# Designing a minibinder for a DUF6247 family protein

The target is a DUF6247 family protein from Mycobacteriaceae, possibly a single domain of it. Its largely helical site combines exposed hydrophobic side chains with charged ones.

Target sequence: MPEDALLPRNGPAIRAALAKAAPDELPEFEAEFRIALAETDNNFDLARMNRVLDRWLGRLHLRLKPPTES

Starting minibinder, 87 residues: SDKELLELSIAELNIVERLTSRLKKKAPKMPREEVINAAKILLGRLDWINIDLEKVKKEFPEKVEELEKRIAEQKKILEEILKEYEN

Predicted starting complex, target first:
Amino acid sequence: MPEDALLPRNGPAIRAALAKAAPDELPEFEAEFRIALAETDNNFDLARMNRVLDRWLGRLHLRLKPPTES
Amino acid sequence: SDKELLELSIAELNIVERLTSRLKKKAPKMPREEVINAAKILLGRLDWINIDLEKVKKEFPEKVEELEKRIAEQKKILEEILKEYEN
């Protein structure tokens, strides 16, 4: 079952996947999302929140690639 | 700490409420797909806040109940926007 095909593009799904795949990165994701939310509050420009979601979804896809096994 | 997580949740809910209000006002002048994307992002953040609030509900039951009502109100607004724009 491919996890990247089922991972919704939203904060809770990315947060849950990071907790499993790369828990050390979770504080960075939470901080980036919080900063992006605060910036959106100032200017109502969702571009930074979109970039945070896309970047972290992409990083998760790279980490969830099947391991190379013989 | 539970107290710090509660304070963070309150601050973020305040922001989401303001963004939801602004989205509702600006949506008629925005591209449809941007409205849909914004609403989904905000709904996701509200779900995130709900998850965090469950972690502190035993210690702060009255405050969490208040915040859950505010979250439910915002979710209703955002879901109505999605209904209108997703077709």

All structures and changes in binding described here are computed, and none has been checked by experiment.

## Leu8Asp/Arg22Trp

What do an aspartate and a tryptophan do in helix 1?

The design is predicted to bind worse than the start. Binder Asp8 replaces packing against target Arg34 with a salt bridge, but Trp22 gives up arginine's salt bridge and backbone hydrogen bond to target Asp41. Binder Leu23 and Lys26 also leave target Phe44, so the losses probably outweigh the gain.

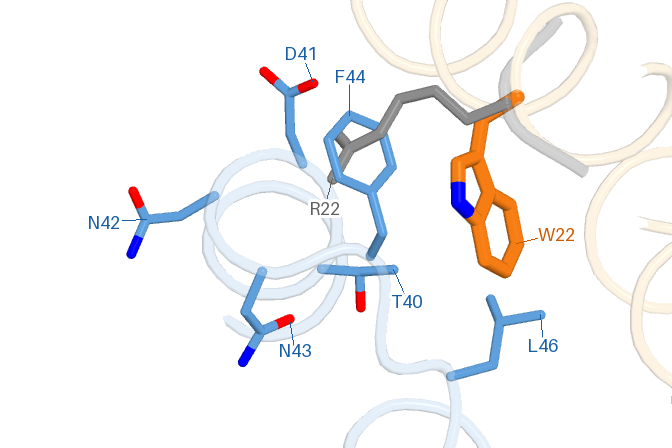
Arg22Trp, with the old side chain gray, the new one orange, and target residues including Asp41 and Phe44 blue. Only one of the repeated predictions is pictured each time, with dashes for its possible hydrogen bonds; the discussion ignores those that don't recur across predictions.

## Leu19Val/Leu23Asn

How does helix 1 fare with two leucines replaced?

It gives a design predicted to bind far more weakly, with no reliable model of the complex. Both leucines originally rest on target Phe44, and shortening one while making the other polar may uncover that ring.

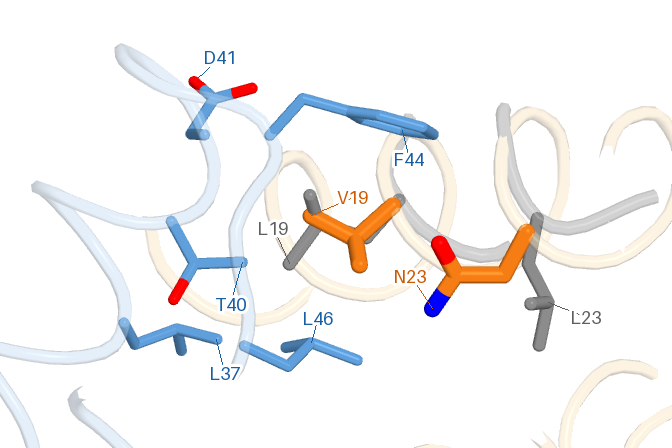
Leu19Val/Leu23Asn beside target Thr40 and Phe44.

## Leu23Lys/Asp47His

What follows from lysine in helix 1 and histidine in helix 2?

These substitutions are expected to hurt greatly, and the binder's placement becomes uncertain. In the start, binder Leu23 lies against target Phe44, while Asp47 only grazes target Pro12. Putting a charge at the hydrophobic contact is a plausible cause.

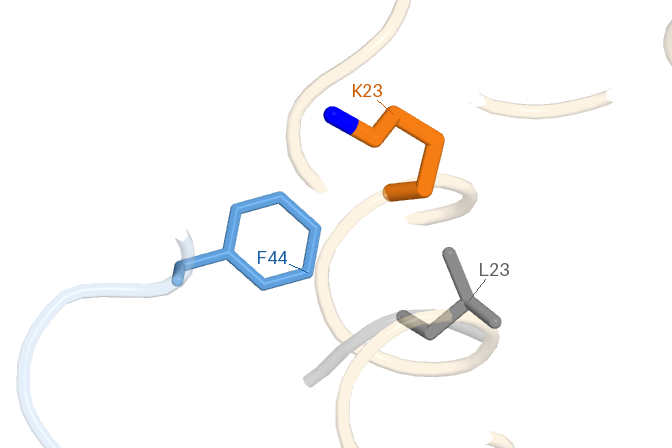
Leu23Lys next to target Phe44.

## Arg22Val/Asp52Tyr

What if two charged binder residues become neutral?

Much weaker binding is predicted, with no dependable bound arrangement. Valine and tyrosine cannot form the salt bridges that binder Arg22 and Asp52 make to target Asp41 and Arg15, which may explain the result.

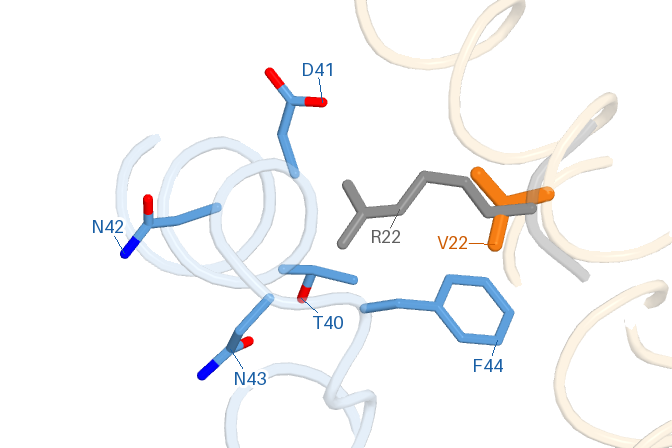
Arg22Val near target Asp41 and Phe44.

## Arg45Met/Glu73Lys

How do methionine in helix 2 and lysine in helix 3 affect binding?

This design is predicted to bind far better and becomes the best design so far, so both substitutions carry forward. Binder Met45 touches target Phe33 and Leu37 as arginine does, but without bringing a charge to that hydrophobic patch. Target Arg34 also gains packing from binder Trp48 and a salt bridge from Asp52. Binder position 73 has no lasting target contact, making Met45 the likelier contributor, though neither is tested alone.

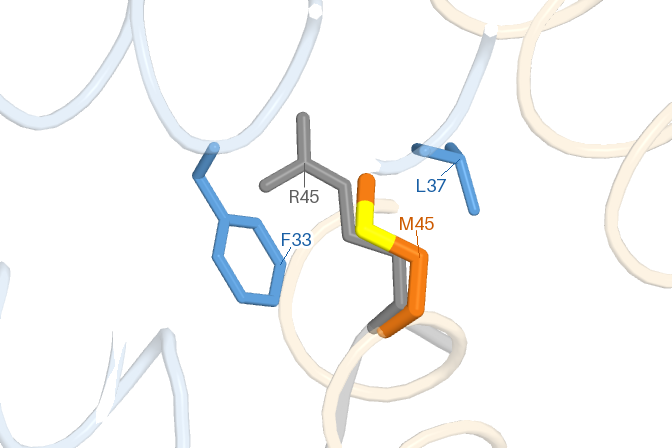
Arg45Met against target Phe33 and Leu37.

## Ile15Leu/Leu19Val

Does exchanging similar hydrophobic residues in helix 1 matter?

The pair is expected to hurt badly relative to the best design so far. Both positions keep their partners, and binder Leu15 adds target Ala38. However, binder Arg22 loses its salt bridge to target Asp41, and binder Glu12 and Ile41 leave target Leu37 and Leu46. Small shape changes may shift how the helices sit.

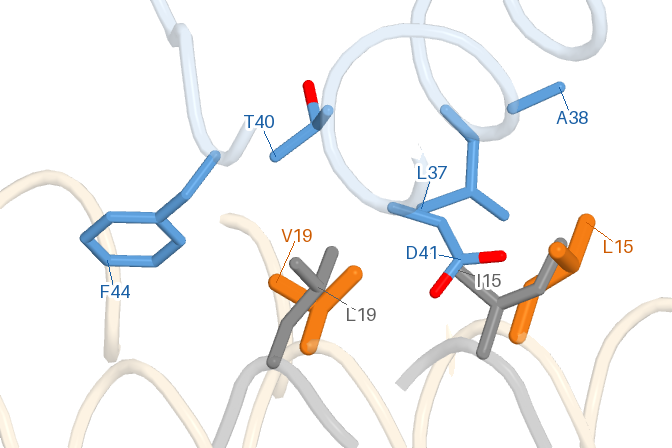
Ile15Leu/Leu19Val along target Leu37, Asp41 and Phe44.

## Glu12Tyr/Leu23Asp

What happens when helix 1 loses one acidic residue and gains another?

The design is predicted to bind much worse. Binder Tyr12 contacts target Arg34 without glutamate's salt bridge, and Asp23 comes away from target Phe44. Binder Trp48 and Asp52 also lose target Arg34, suggesting that both charge pairing and hydrophobic cover suffer.

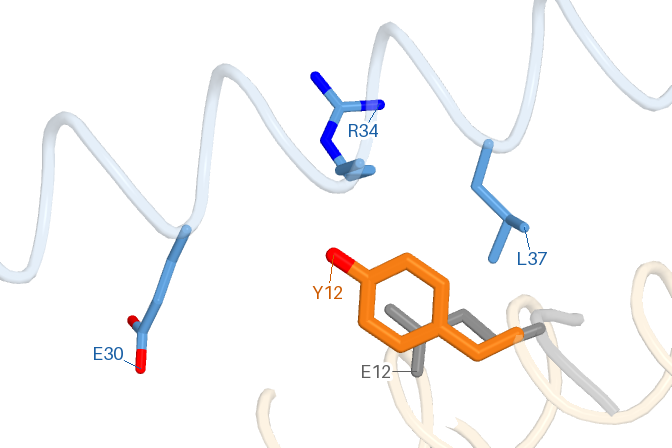
Glu12Tyr beside target Arg34 and Leu37.

## Leu23Ser/Asp47Ile

How does serine in helix 1 combine with isoleucine in helix 2?

Together they are expected to hurt. Binder Ile47 settles against target Pro12, but Ser23 no longer holds target Phe44, and binder Arg22 loses its salt bridge. The added hydrophobic contact apparently does not compensate.

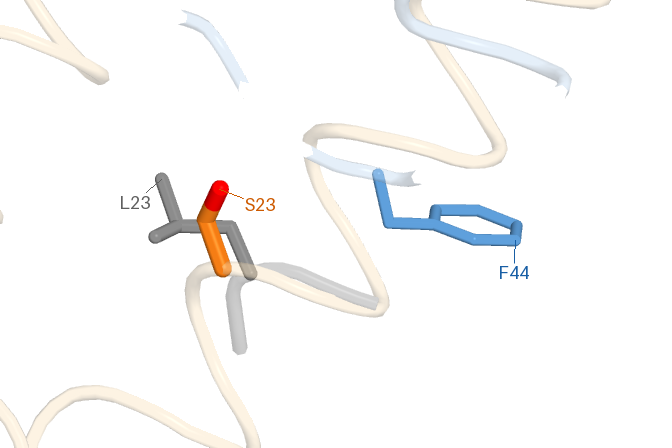
Leu23Ser near target Phe44.

## Leu8Phe/Gly44Gln

What does a larger residue in each interface helix do?

The binder is predicted to bind far more weakly. Its Phe8 keeps contact with target Arg34, while Gln44 hydrogen bonds to the backbone of target Arg9 and Gly11. Yet binder Asn37 loses target Arg9, and Trp48 loses target Arg34. Glycine may allow a close approach that glutamine disturbs.

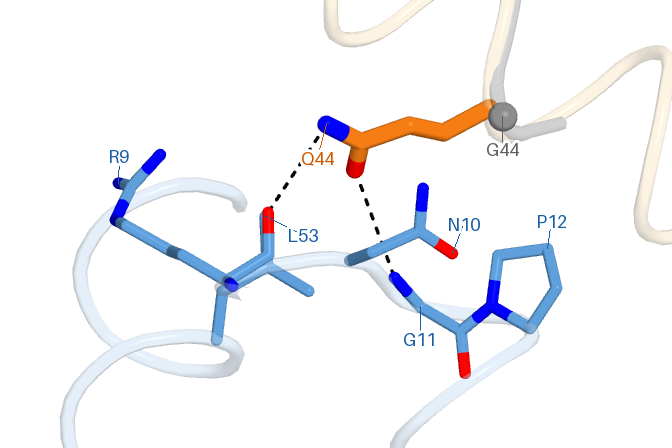
Gly44Gln beside target Arg9, Asn10 and Gly11.

## Ile15Tyr/Trp48Tyr

How does a tyrosine in each of these helices fare?

Far worse binding is predicted, and the complex cannot be modelled with confidence. In the best design so far, binder Trp48 spans a broad patch including target Pro12, Phe29 and Phe33. Tyrosine may cover it less fully, while being too bulky at binder position 15.

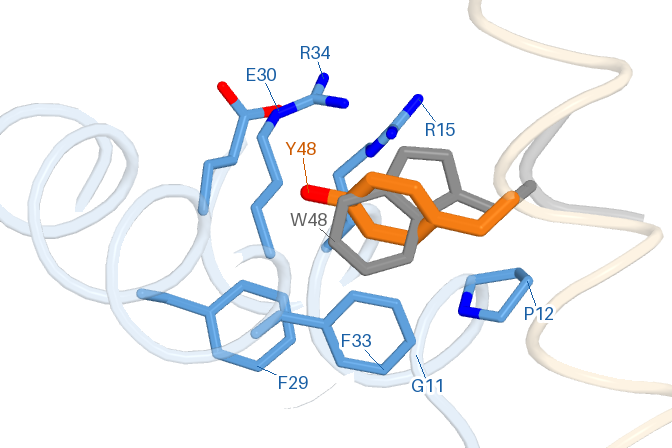
Trp48Tyr among target Pro12, Arg15, Phe29 and Phe33.

## Arg22Gln/Ile41Leu

What comes of glutamine in helix 1 and leucine in helix 2?

The design is predicted to bind more weakly. Binder Gln22 stays on target Phe44 but loses the polar bonds to target Asp41. Binder Leu41, branched differently from isoleucine, keeps target Leu46 and Met49 but misses Leu53. Either loss could be responsible.

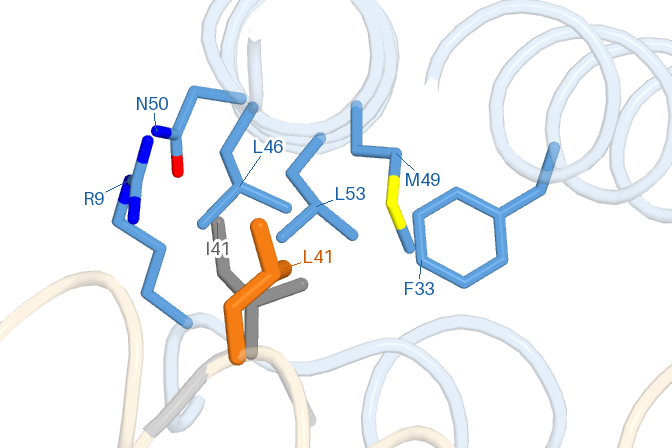
Ile41Leu near target Leu46, Met49 and Leu53.

## Met30Phe/Ile41Tyr

What is the effect of new aromatic rings in a binder loop and helix 2?

They are expected to hurt considerably. Binder Phe30 adds target Leu46, and Tyr41 hydrogen bonds to the backbone of target Phe33. Helix 1 gains some packing, but its Leu8 leaves target Arg34 and its Arg22 loses the salt bridge to target Asp41. The rings may force the binder to sit differently.

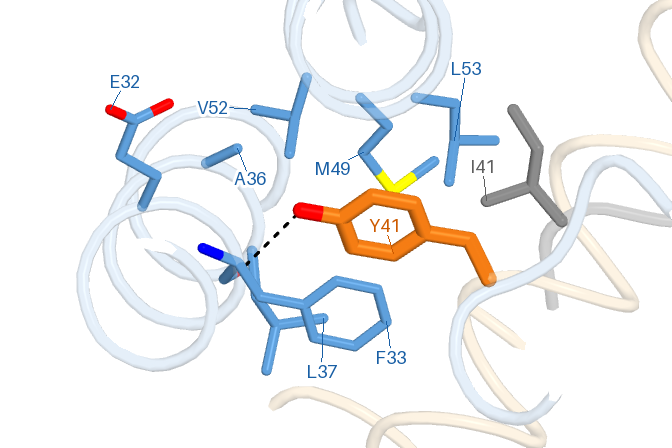
Ile41Tyr among target Phe33, Met49, Val52 and Leu53.

## Asn37Leu/Lys55Asn

What if helix 2 swaps an amide for leucine and a lysine for an amide?

This design is predicted to bind much more weakly. Binder Asn55 removes a positive charge near target Arg15, which should be favorable. Binder Leu37, however, cannot keep asparagine's hydrogen bonds to target Arg9 and Asn50, probably the greater effect.

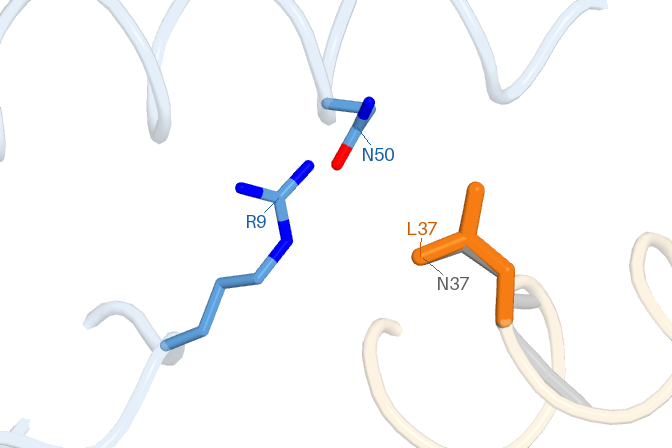
Asn37Leu beside target Arg9 and Asn50.

## Glu12Gly/Ile15Asn

How do glycine and asparagine suit helix 1?

They are expected to hurt severely. Binder Asn15 gains a hydrogen bond to target Asp41, but Gly12 forfeits the salt bridge to target Arg34, and binder Ala38 and Ile41 leave target Leu46. Glycine may also destabilize the helix.

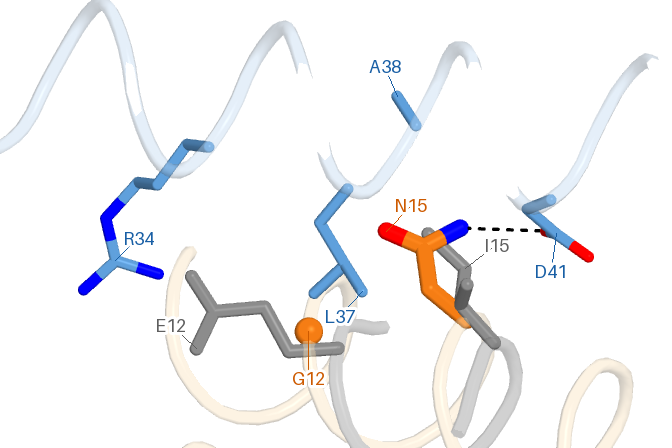
Glu12Gly/Ile15Asn facing target Arg34, Leu37 and Asp41.

## Pro31Ser/Met45Tyr

What do serine in the loop and tyrosine in helix 2 change?

The design is predicted to bind more tightly, and both substitutions stay in the new best design so far. Binder Tyr45 keeps target Phe33 and Leu37 and reaches Met49, plausibly filling the hydrophobic patch more completely. Binder Val16 and Ile51 gain contacts with target Leu37 and Pro12, and Trp48 adds a backbone hydrogen bond with target Arg15, although binder Asn37 loses target Arg9. Binder position 31 makes no steady target contact, but an indirect contribution remains possible.

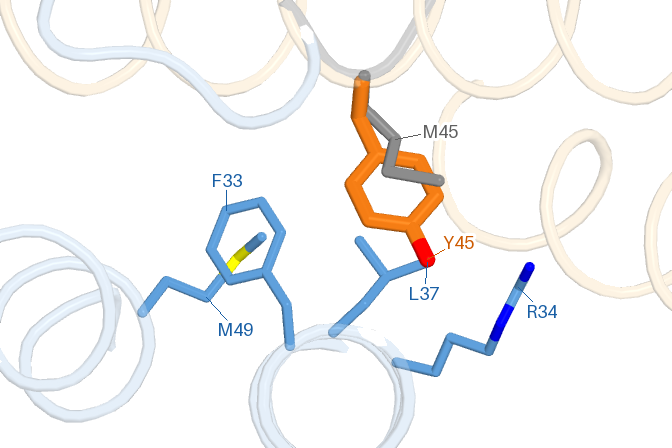
Met45Tyr against target Phe33, Leu37 and Met49.

## Ile15Val/Met30Asn

How do shorter side chains in helix 1 and the loop compare?

They give much weaker predicted binding than the best design so far. Binder Val15 retains target Leu37 and Asp41, whereas Asn30 loses methionine's contact with target Phe44. Reduced cover of that ring is a likely factor.

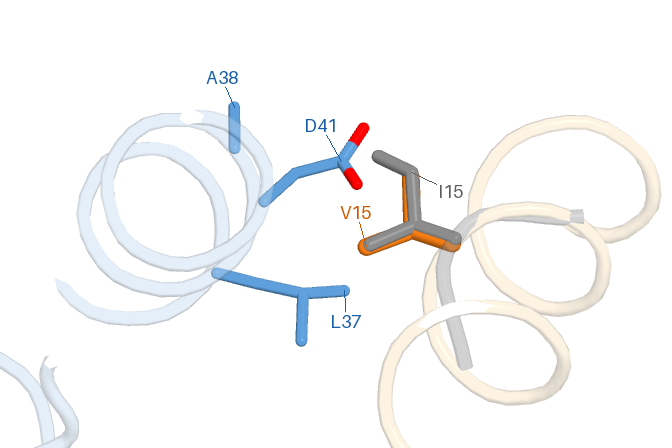
Ile15Val near target Leu37, Ala38 and Asp41.

## Arg22Leu/Tyr45Thr

What about leucine in helix 1 with threonine in helix 2?

The combination is predicted to bind far worse. Binder Leu22 cannot make arginine's polar bonds to target Asp41, and the short Thr45 no longer reaches target Met49. Binder Val16 also leaves target Leu37. Both substitutions may contribute.

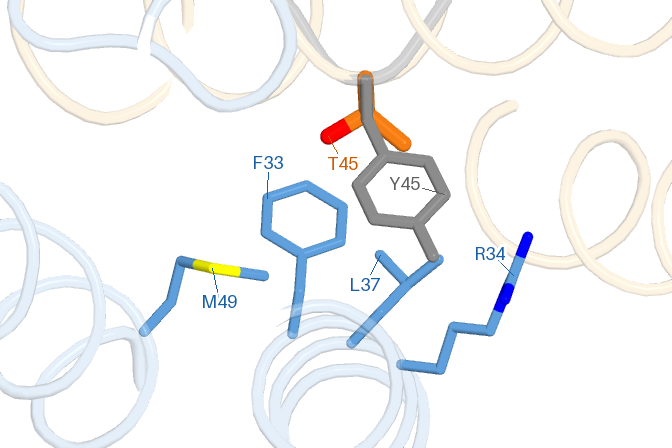
Tyr45Thr beside target Phe33, Leu37 and Met49.

## Val16Ile/Asp52Gln

What results from an extra methyl group in helix 1 and an amide in helix 2?

The pair is expected to hurt greatly. Binder Ile16 only brushes target Leu37. Binder Gln52 trades salt bridges with target Arg15 and Arg34 for a hydrogen bond to the latter, suggesting that these arginines favor a negative partner.

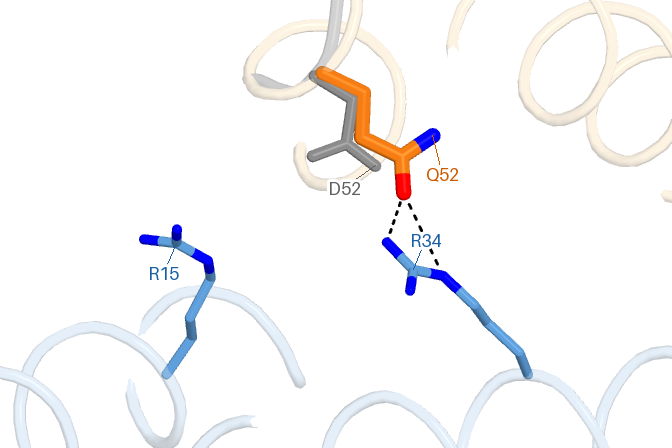
Asp52Gln near target Arg15 and Arg34.

## Trp48Gln/Ile51Trp

What if the tryptophan moves one turn along helix 2?

The design is predicted to bind worse. Binder Gln48 keeps target Pro12 and Arg15 but loses the rest of the patch, including Phe29 and Phe33. Binder Trp51 touches only target Pro12, as isoleucine does, so it seems unable to replace the missing ring.

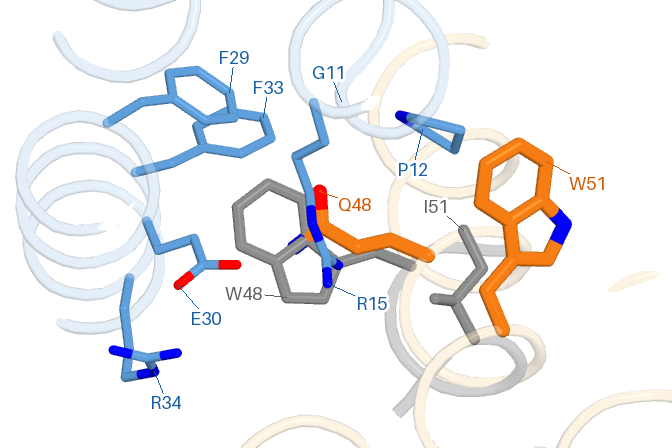
Trp48Gln/Ile51Trp among target Pro12, Arg15, Phe29 and Phe33.

## Pro31Ser/Arg45Tyr/Glu73Lys

The best design overall carries these substitutions relative to the start. It is predicted to bind far better, with a confidently modelled interface.

Final sequence: SDKELLELSIAELNIVERLTSRLKKKAPKMSREEVINAAKILLGYLDWINIDLEKVKKEFPEKVEELEKRIAKQKKILEEILKEYEN

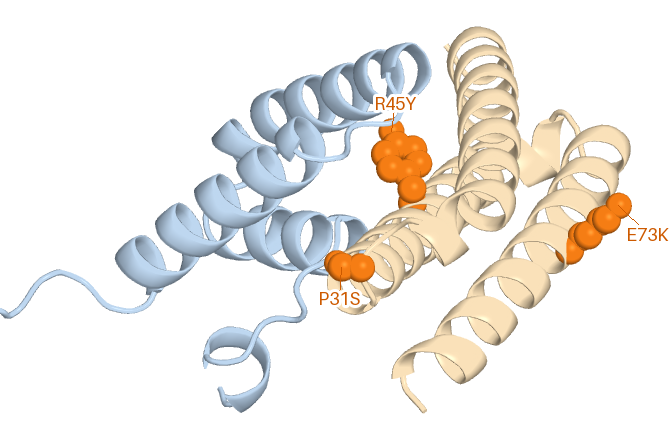
The final complex, with the target pale blue, the binder pale orange, and Pro31Ser/Arg45Tyr/Glu73Lys as orange spheres.

## What this target wants from a binder

Because substitutions come in pairs, preferences at single positions are inferences. In binder helix 2, the predictions favor a large, uncharged residue at 45, with tyrosine covering target Phe33, Leu37 and Met49. They also favor keeping binder Trp48 on target Phe29 and Phe33, and binder Ile41 on target Leu46, Met49 and Leu53. Elsewhere, binder Ile15 suits target Leu37, while hydrophobic Leu19, Leu23 and Met30 surround target Phe44.

Around this core, the favored designs pair binder Glu12 and Asp52 with the target's arginines, binder Arg18 and Arg22 with target Asp41, and binder Asn37 with target Asn50.

The predictions argue against neutralizing binder positions 12, 22 or 52, making 23 or 30 polar, enlarging Gly44, or reshaping Ile15, Leu19 and Ile41. In these models, a new contact seldom makes up for a lost salt bridge or an uncovered hydrophobic patch.